The nanobody covers a patch of topology modulation protein, from Lactobacillales, where a helix, the loop that follows it and a strand lie side by side. The patch mixes greasy side chains, charged ones and exposed backbone. Every structure and every outcome here is computed by a structure prediction model; none is measured in an assay.

Target, topology modulation protein: MNKVLIIGSPGSGKSTLANNLRTQLRLPLYHLDKINWKNNKDYLSREEFNAELVKVLKTDRWIIDGNYNRTMALRATYADTIIWLDAPRTLCLFRVSKRYFSYFRKQTPFGNPNKLSFKFLLFVWRFKKNNVPNIQQIIDEHGAEKQIIKLTSDEDIATFINSIKQNR

Starting nanobody: DVQLQESGGGLVQAGGSLRLSCAASGSILRFLILGWWRQAPGKEREFVARINSYGSSKLADSVKGRFTISIDSAENTLALQMNRLKPEDTAVYYCFANYNGKYWGQGTQVTVSS

The predicted pose of the binder on its target:
């Protein structure tokens, strides 16, 4: 694994998995939301975002964490490994809600501002319906050649991480 | 643990047919992708066909119209029906599965004589 794409709902455990893989594989980790933001006031244009993303994709070692559906096919083309975190939607909702209340209890100066709106919760609830067709298409296109990992539970994630440790 | 075992290879005359089978440990429907690859002497392994658990398939251009890939859920096997075989189809054929990793069978020899 040298070029790893991680896909999953908010609350699926993507960031935890991504950090574990960074440590175990000694690969640079890129978060799509940090590529998309130059500052707090302006987003990158679509062309600027694509240019920054392609710079990373053309390197030979990376982990990319993020769901940005518009660029999913492009990212999958460059990946050697695609990891799909397909956690239950109720667990995802629980985790994003828990993170929101933890933010108010313990203030963080940077990172992921917790926006617990009805629209965001609905996005998390509908993530599988809205995203699984695209993910399945990527699996169909690349699954004969690339490594595909589907993880559905914390136990699956733990087993996968342990298998990487035993393979060095 | 995933184990794949091919069968059905052999010697056949040009224009003939063969049916390859691949048995898998556990349910064959659990796999994200199943397929066949082949390797001729002195060549790199090349894609032949793949299928997902919903029955959506793709074949390499060189075998379209001659080969058919299918899942037999009753027999728990992946199959490759090879018709109108040519000497160029001579290779070792490998069963392939993608289920949280890439898995290969040991291969079965297909030899097409002119």
């Amino acid at each position: 694994m040298n070029k790893v794409l991680i896909i999953g709902s908010p609350g699926s455990g993507k960031s935890t998995l991504a950090n574990n893989l960074r440590t175990q594989l000694r690969l640079p980790l890129y978060h799509l939301d940090k590529i998309n933001w130059k500052n707090n006031k302006d987003y990158l244009s679509r062309e600027e975002f694509n240019a920054e993303l392609v710079k990373v994709l053309k390197t030979d070692r990376w982990i990319i964490d993020g769901n940005y559906n518009r660029t999913m096919a492009l990212r999958a083309t460059y990946a050697d490994t695609i990891i799909w975190l397909d956690a239950p939607r109720t667990l995802c909702l629980f985790r994003v809600s828990k993170r929101y209340f933890s933010y108010f209890r313990k203030q963080t100066p940077f990172g992921n501002p917790n926006k617990l709106s009805f629209k965001f919760l609905l996005f998390v609830w509908r993530f599988k319906k809205n995203n699984v067709p695209n993910i399945q298409q990527i699996i169909d296109e690349h699954g004969a050649e690339k490594q595909i990992i589907k993880l559905t539970s914390d136990e699956d994630i733990a087993t996968f991480i342990n298998s990487i440790k035993q393979n060095r | 643990d995933v184990q794949l075992q091919e069968s059905g290879g052999g010697l056949v005359q040009a224009g003939g047919s063969l049916r390859l089978s691949c048995a898998a440990s556990g349910s064959i429907l659990r796999f994200l992708i199943l397929g066949w690859w082949r390797q001729a002497p002195g060549k790199e392994r090349e894609f032949v066909a793949r299928i997902n658990s919903y029955g959506s398939s793709k074949l390499a251009d060189s075998v379209k119209g001659r080969f058919t890939i299918s899942i037999d859920s009753a027999e728990n096997t992946l199959a490759l029906q090879m018709n109108r075989l040519k000497p160029e189809d001579t290779a070792v054929y490998y069963c392939f599965a993608n289920y949280n990793g890439k898995y290969w069978g040991q291969g079965t020899q297909v030899t097409v004589s002119s």

Residues are numbered sequentially along each chain shown, not by an antibody scheme. On the target, the helix offers Gln136, Ile139 and Asp140, the loop offers Gly143 to Lys146, and the strand offers Ile148 to Lys150.

In the starting nanobody, CDR1 lays Leu32 against target Ile148 and Lys150, and Ile33 against Ile139 and Gly143. In CDR2, the Arg50 side chain hydrogen-bonds to the backbone of target Asp140, and Asn52 hydrogen-bonds to Asp140. In CDR3, Phe96 covers Gly143 and Ala144, while Asn98, Asn100 and Lys102 hydrogen-bond to target backbone. Framework Trp37 and Phe47 rest on Ala144.

Each variant is built on the parent sequence, which is replaced only when a variant is predicted to be better.

## Variant 1: Arg50→Lys/Ser56→Asp/Gly101→Ile

This variant, with two mutations in CDR2 and one in CDR3, is a much poorer predicted binder, and the parent sequence stays. In the parent, Arg50 bonds to the backbone of target Asp140, while Ser56 and Gly101 make only slight contact. The model no longer places the binder with confidence, so no new contacts can be read. Asp56 may contribute by bringing a negative charge near Asp140, but the mutations are not separated.

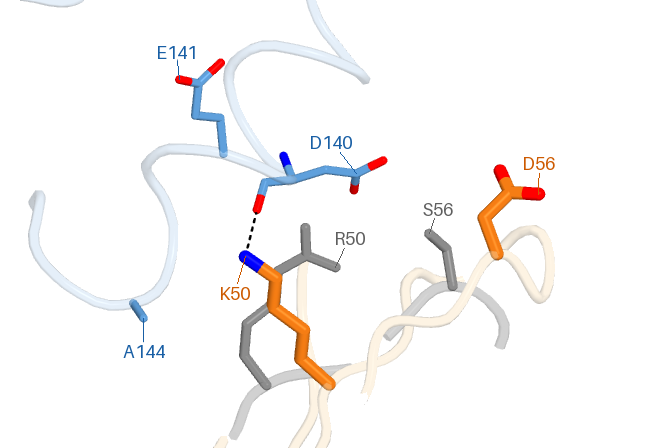
Arg50→Lys and Ser56→Asp near target Asp140, Glu141 and Ala144, with old side chains gray, new ones orange and the target's residues blue. Dashes in these pictures mark polar contacts in a single prediction; some don't hold up in repeat predictions, and the text doesn't count them.

## Variant 2: Asn52→Arg/Phe96→Met/Asn100→Tyr

Changing Asn52 in CDR2 and Phe96 and Asn100 in CDR3 makes predicted binding far weaker; the parent sequence is kept. Asn52 bonds to target Asp140, Phe96 covers Gly143 and Ala144, and Asn100 bonds to the strand at Ile148 and Lys150. None of these contacts can be traced in the variant, whose placement is uncertain. Tyr100 is much larger than Asn and may crowd the strand, though any of the three could be responsible.

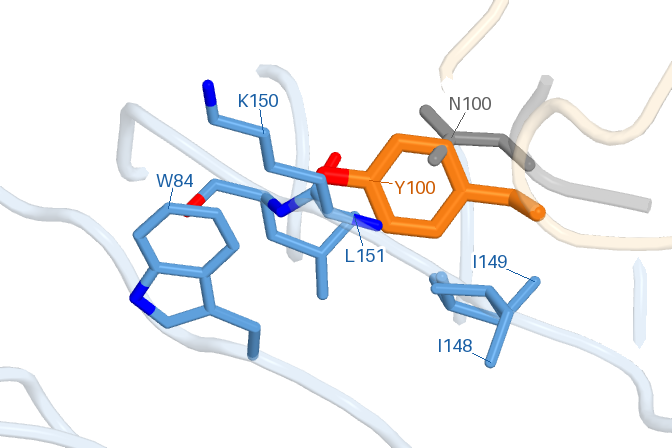
Asn100→Tyr laid onto the earlier design's pose, with target Trp84, Ile148, Ile149, Lys150 and Leu151.

## Variant 3: Phe96→Pro/Asn100→Ser

With these two CDR3 mutations, the variant ranks worse, and the parent sequence carries on. Phe96 gives up an aromatic ring that lies over target Gly143 and Ala144. Asn100 gives up a side chain that bonds to the backbone of Lys150. The predicted pose is too uncertain to show what replaces them. Pro and Ser are both smaller than the residues they replace, which probably leaves less to hold the loop and strand.

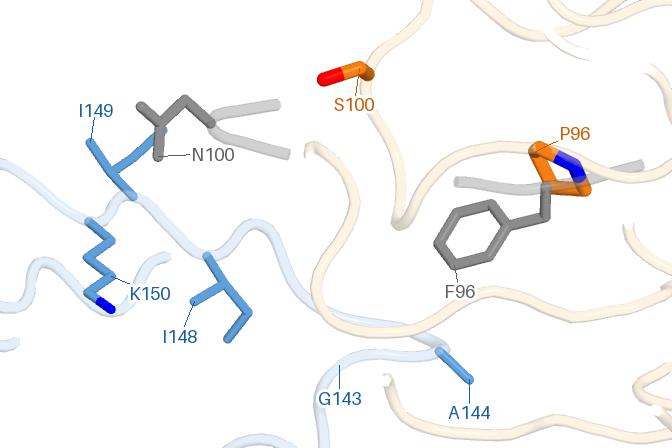
Phe96→Pro and Asn100→Ser laid onto the earlier design's pose, with target Gly143, Ala144, Ile148, Ile149 and Lys150.

## Variant 4: Asn52→His/Phe96→Thr/Lys102→Glu

The predicted effect of this combination, one mutation in CDR2 and two in CDR3, is strongly negative. The parent sequence therefore still has Asn52 bonded to target Asp140, Phe96 over Gly143 and Ala144, and the Lys102 side chain bonded to the backbone of Glu145. The variant has no reliable placement. Glu102 reverses the charge close to target Glu145, so repulsion is a plausible part of the loss, not a proven one.

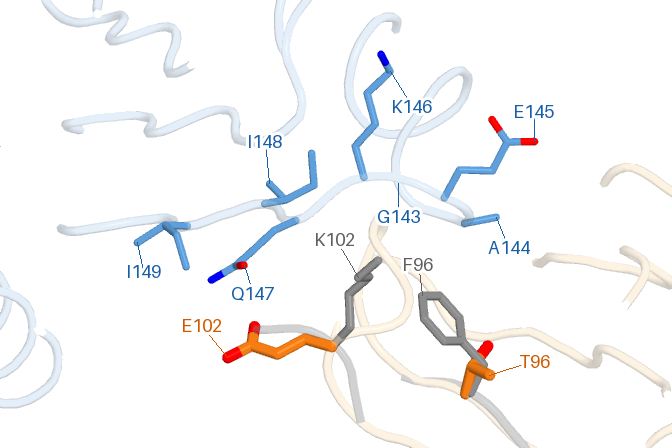
Phe96→Thr and Lys102→Glu laid onto the earlier design's pose, with target Gly143 through Ile149.

## Variant 5: Arg50→Lys/Phe96→Gln

This pair, one mutation in CDR2 and one in CDR3, is predicted to bind much more weakly, and the parent sequence does not change. Arg50 sits on target Asp140 and Ala144 and bonds to the backbone of Asp140; Phe96 lies on Gly143 and Ala144. Neither new side chain has a trustworthy position. Lys50 keeps the positive charge, whereas Gln96 puts a polar chain where an aromatic ring meets Ala144, perhaps the costlier swap.

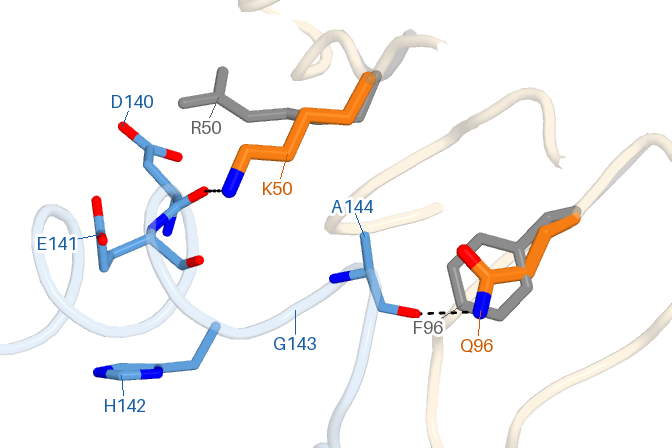
Arg50→Lys and Phe96→Gln near target Asp140, Glu141, His142, Gly143 and Ala144.

## Variant 6: Ile33→Leu/Asn98→His/Asn100→Leu

Mutating Ile33 in CDR1 together with Asn98 and Asn100 in CDR3 gives a variant that ranks far worse, so the parent sequence remains. There, the Asn98 side chain bonds to the backbone of target Gly143 and Lys146, and that of Asn100 to the backbone of Lys150. The model loses confidence in the whole arrangement. Leu100 has no polar group to replace the Asn100 side-chain bond, a likely but not isolated cause.

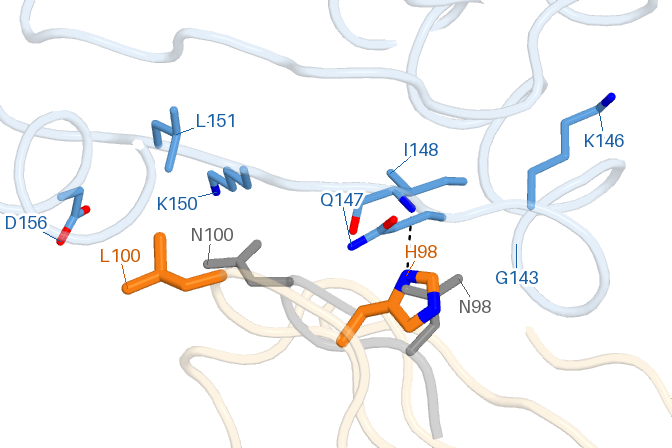
Asn98→His and Asn100→Leu near target Gly143, Lys146, Gln147, Ile148, Lys150, Leu151 and Asp156.

## Variant 7: Arg30→Ser/Ile33→Val/Tyr54→Lys

These mutations, two in CDR1 and one in CDR2, leave predicted binding about the same, and the parent sequence is retained. Val33 still rests on target Ile139 and Gly143, as Ile33 does. Position 30 has no lasting target contact before or after, and Lys54 drops the faint touch that Tyr54 makes with Gln136. Asn52 now also lies against Asp140. Val and Ile are both greasy and similar in size, which fits the level result.

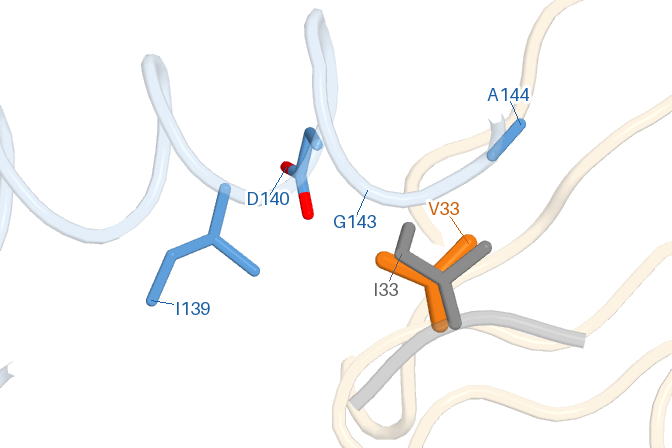
Ile33→Val near target Ile139, Asp140, Gly143 and Ala144.

## Variant 8: Leu32→Ile/Arg50→Ser/Phe96→Tyr

With one mutation in each CDR, this variant is a far poorer predicted binder, and the parent sequence is unchanged. It keeps Leu32 on target Ile148 and Lys150, Arg50 at Asp140, and Phe96 over Gly143 and Ala144. Where the mutated side chains go is unclear. Ser50 is short and uncharged, so it probably loses the attraction to Asp140; the shares of Ile32 and Tyr96 are unknown.

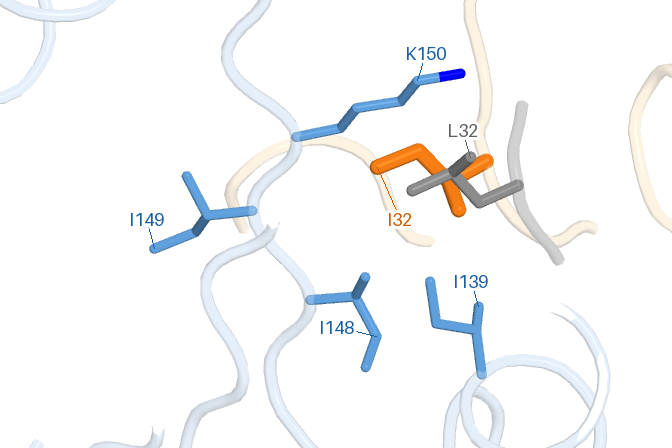
Leu32→Ile near target Ile139, Ile148, Ile149 and Lys150.

## Variant 9: Leu32→Phe/Asn52→Asp/Asn100→Phe

Here, too, each CDR carries one mutation, and predicted binding is far weaker than for the parent sequence, which stands. Leu32 and Asn100 both meet the target's strand, while Asn52 bonds to Asp140 on the helix. The variant yields no dependable contacts. Asp52 would set one negative charge against another at Asp140, a reasonable suspect among three.

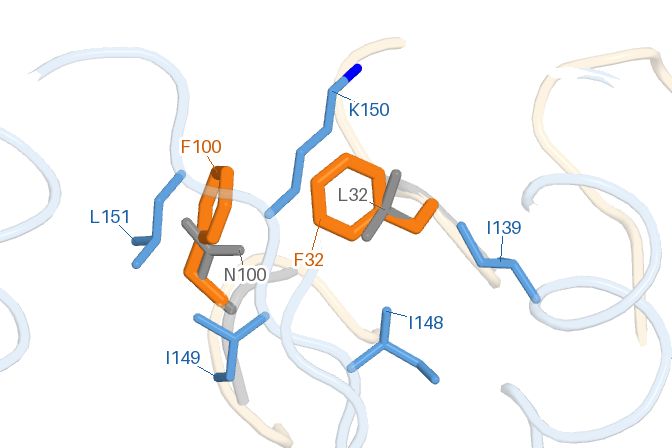
Leu32→Phe and Asn100→Phe laid onto the earlier design's pose, with target Ile139, Ile148, Ile149, Lys150 and Leu151.

## Variant 10: Ile33→Asp/Phe96→Leu

This pairing of a CDR1 mutation with a CDR3 mutation ranks far worse, and the parent sequence is kept. Ile33 lies on target Ile139 and Gly143, and Phe96 on Gly143 and Ala144. The model cannot settle the variant on the surface. Asp33 places a charge where a greasy side chain meets Ile139, which likely hurts, although Leu96 changes at the same time.

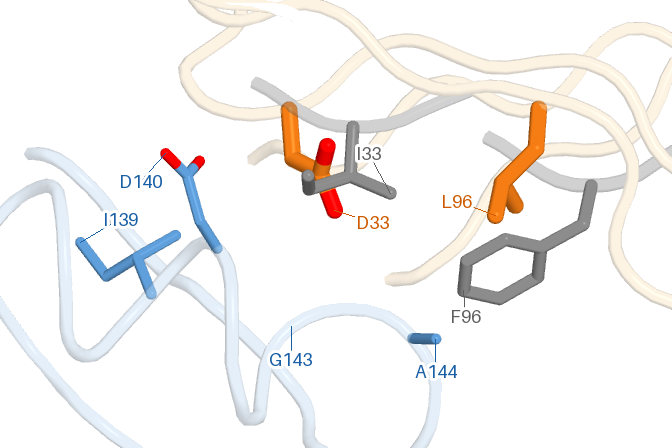
Ile33→Asp and Phe96→Leu near target Ile139, Asp140, Gly143 and Ala144.

## Variant 11: Asn100→Ser/Gly101→Ile/Lys102→Gln

Three neighboring CDR3 mutations have a strongly negative predicted effect, leaving the parent sequence in place. Asn100 bonds to the strand, Gly101 only grazes target Gln147, Ile148 and Ile149, and the Lys102 side chain bonds to the backbone of Glu145. No firm pose survives. Ile101 is far bulkier than Gly and may disturb this close-fitting stretch, but its share cannot be separated.

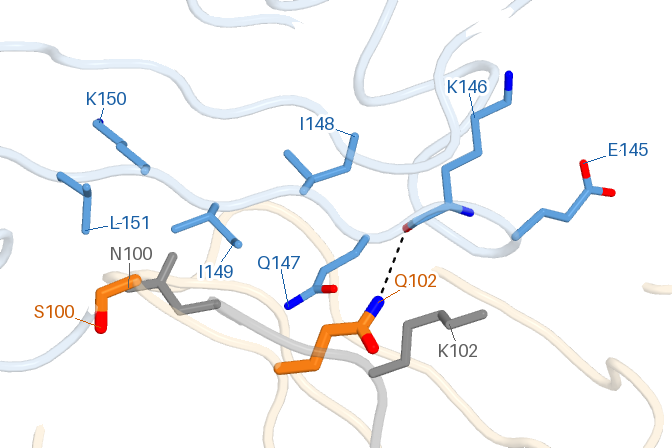
Asn100→Ser and Lys102→Gln near target Glu145 through Leu151.

## Variant 12: Ile33→Phe/Tyr54→Lys

With one mutation in CDR1 and one in CDR2, this variant is predicted to bind more tightly and becomes the new parent sequence. Phe33 keeps the contacts of Ile33 with target Ile139 and Gly143 and adds Asp140 and Ala144. Lys54 loses the light touch on Gln136. The larger aromatic side chain probably covers more of the surface. Lys54 brings no gain in variant 7, so Phe33 is the likelier source, though it is not tested alone.

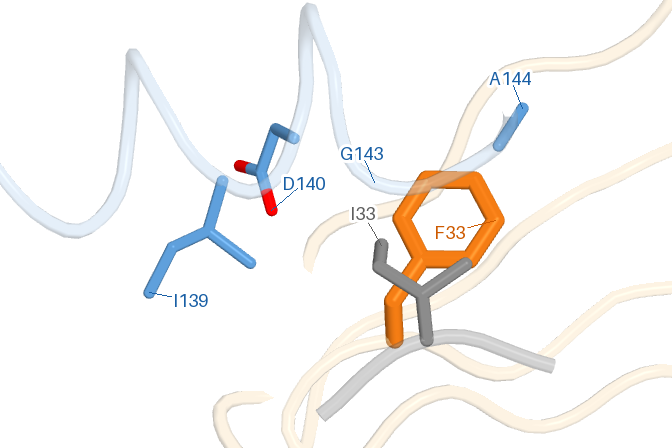
Ile33→Phe near target Ile139, Asp140, Gly143 and Ala144.

## Variant 13: Phe33→Met/Tyr99→Trp

This variant, mutated in CDR1 and CDR3, is a poorer predicted binder than the new parent sequence, which is retained. Met33 still meets target Gly143 and Ala144 but loses Ile139 and Asp140. Trp99 only brushes Lys150, where Tyr99 sits firmly, and Asn98 loses its bond to the backbone of Lys146. The thinner contact fits the result, without dividing the blame.

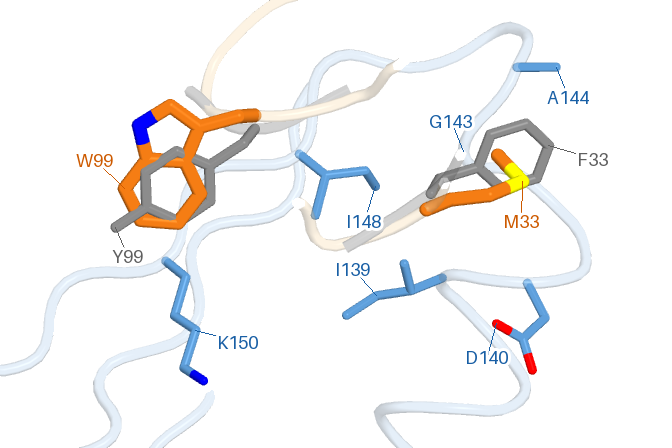
Phe33→Met and Tyr99→Trp near target Ile139, Asp140, Gly143, Ala144, Ile148 and Lys150.

## Variant 14: Leu32→Arg/Phe96→Leu

Replacing Leu32 in CDR1 and Phe96 in CDR3 makes the variant rank far worse; the parent sequence holds. In it, Leu32 touches target Ile139, Ile148 and Lys150, and Phe96 touches Ala144. The variant's pose is not reliable. Arg32 brings a positive charge among isoleucines and next to Lys150, an unfavorable setting that may explain much of the drop.

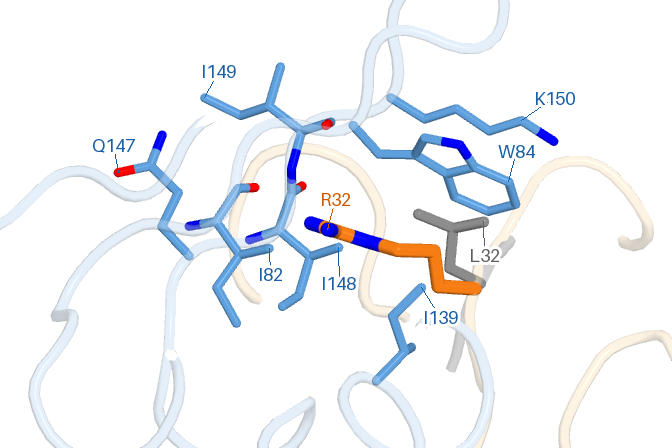
Leu32→Arg laid onto the earlier design's pose, with target Ile82, Trp84, Ile139, Gln147, Ile148, Ile149 and Lys150.

## Variant 15: Asn52→Leu/Phe96→Leu/Lys102→Arg

Predicted binding is weaker with this CDR2 mutation and two CDR3 mutations, so the parent sequence goes forward. Leu52 still lies on target Asp140 but loses the hydrogen bond and the contact with Gln136. Leu96 stays on Ala144. Arg102 even adds a bond to the backbone of Ala144, while Arg50 loses its bond to that of Asp140. Greasy Leu52 cannot replace the polar link to Asp140, which may outweigh the gains.

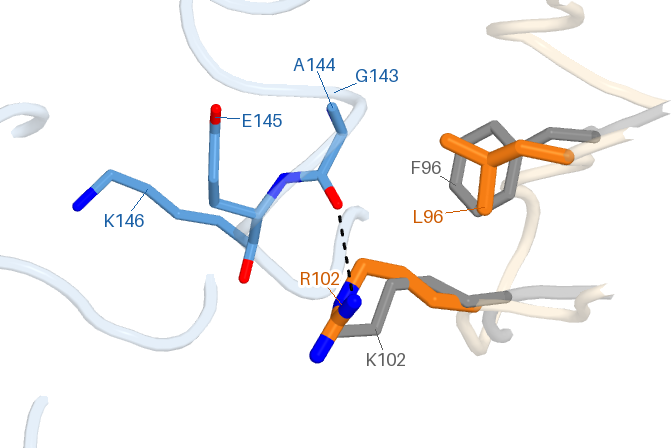
Phe96→Leu and Lys102→Arg near target Gly143, Ala144, Glu145 and Lys146.

## Variant 16: Phe33→Ile/Gly101→Thr

This variant, with a mutation in CDR1 and another in CDR3, ranks worse, and the parent sequence keeps Phe33. Ile33 holds target Ile139 and Gly143 but gives up Asp140 and Ala144. Thr101 loses a faint touch on Ile148, and Phe47 gains contact with Ala144. The smaller side chain at position 33 probably covers too little, though Thr101 may contribute.

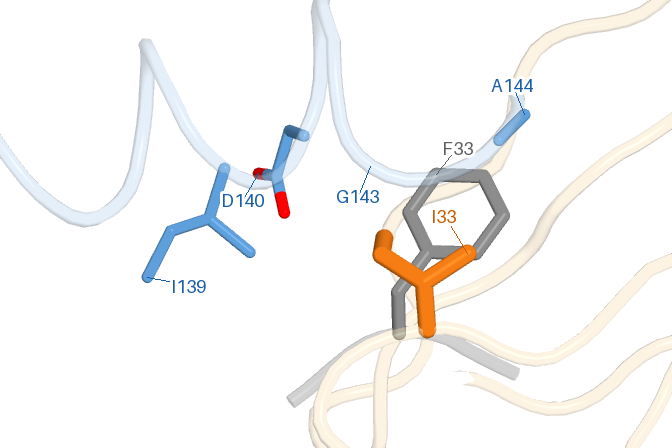
Phe33→Ile near target Ile139, Asp140, Gly143 and Ala144.

## Variant 17: Arg30→Lys/Arg50→Lys/Ser53→Pro

One CDR1 mutation and two CDR2 mutations together give a better predicted binder, which becomes the parent sequence. The Lys50 side chain keeps the bond to the backbone of target Asp140 but lies less closely against that residue. Lys30, like Arg30, has no steady contact, and Pro53 makes a faint new one with Gln136. These small changes do not explain the gain, and no single mutation can claim it.

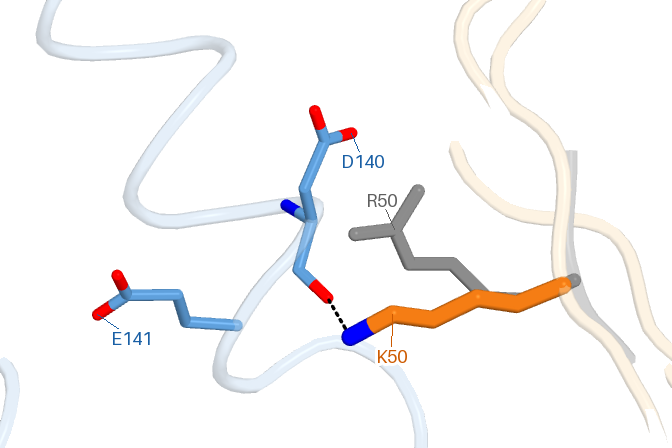
Arg50→Lys near target Asp140 and Glu141.

## Variant 18: Leu32→Phe/Asn52→Arg

With a mutation in CDR1 and one in CDR2, this variant is predicted to bind far more weakly, and the parent sequence stays as it is. There, Leu32 touches target Trp84, Ile139, Ile148 and Lys150, while Asn52 bonds to Asp140 and also meets Gln136. The variant has no settled pose. Both new side chains are larger than the old and may not fit, since Arg52's opposite charge to Asp140 does not rescue the pair.

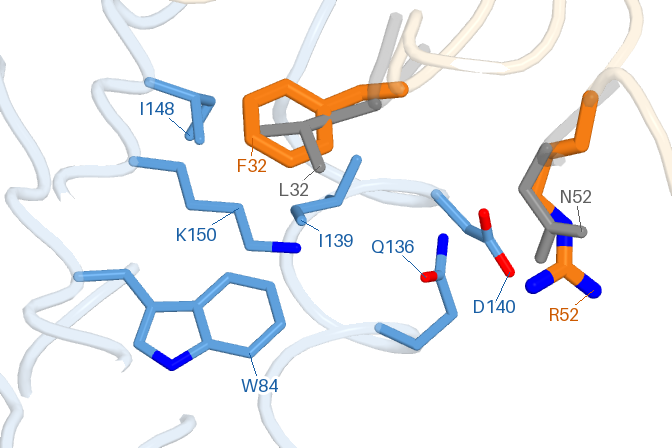
Leu32→Phe and Asn52→Arg near target Trp84, Gln136, Ile139, Asp140, Ile148 and Lys150.

## The best design

The best predicted binder is variant 17, which carries Arg30→Lys, Ile33→Phe, Arg50→Lys, Ser53→Pro and Tyr54→Lys relative to the start. It ranks far better than the starting nanobody, with moderate confidence in its predicted interface.

Final nanobody: DVQLQESGGGLVQAGGSLRLSCAASGSILKFLFLGWWRQAPGKEREFVAKINPKGSSKLADSVKGRFTISIDSAENTLALQMNRLKPEDTAVYYCFANYNGKYWGQGTQVTVSS

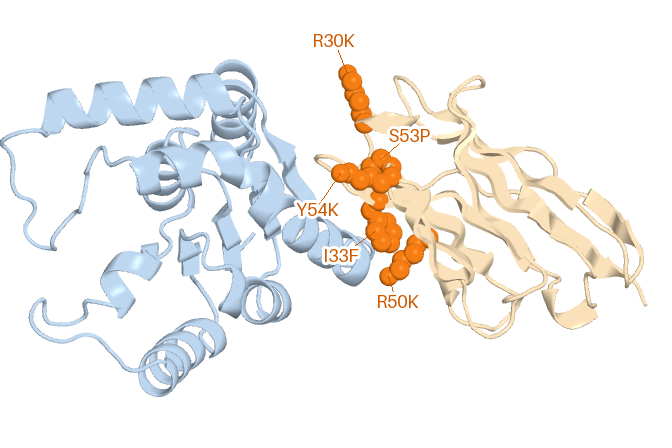
The whole final complex, with the target pale blue, the binder pale orange and the side chains that differ from the start as orange spheres.

## What this target wants from a binder

The predictions favor a large aromatic side chain at position 33, over target Ile139, Asp140, Gly143 and Ala144. Phe does best there; Ile and Met rank lower in its place, and Asp appears in a much poorer variant, always alongside other mutations.

Position 32 favors Leu against the target's isoleucines. Ile, Phe and Arg all appear in far poorer variants, so neither extra bulk nor charge looks promising. Position 96 favors Phe near Ala144: no substitute ranks better, though none is tested alone.

Asp140 favors a polar but uncharged Asn at position 52 and a positive side chain at position 50. Lys50 accompanies both failures and the best design, so it is compatible with strong predicted binding but not proven to improve it.

Along CDR3, the predictions favor keeping Asn98, Asn100 and Lys102, whose side chains reach target backbone. Every variant that changes one of them ranks lower, even when Arg102 keeps its bond. Gly101 is best left small, with the same caution about combined mutations. Positions 30, 53 and 54 touch the target little and tolerate change, but their own effects remain unresolved.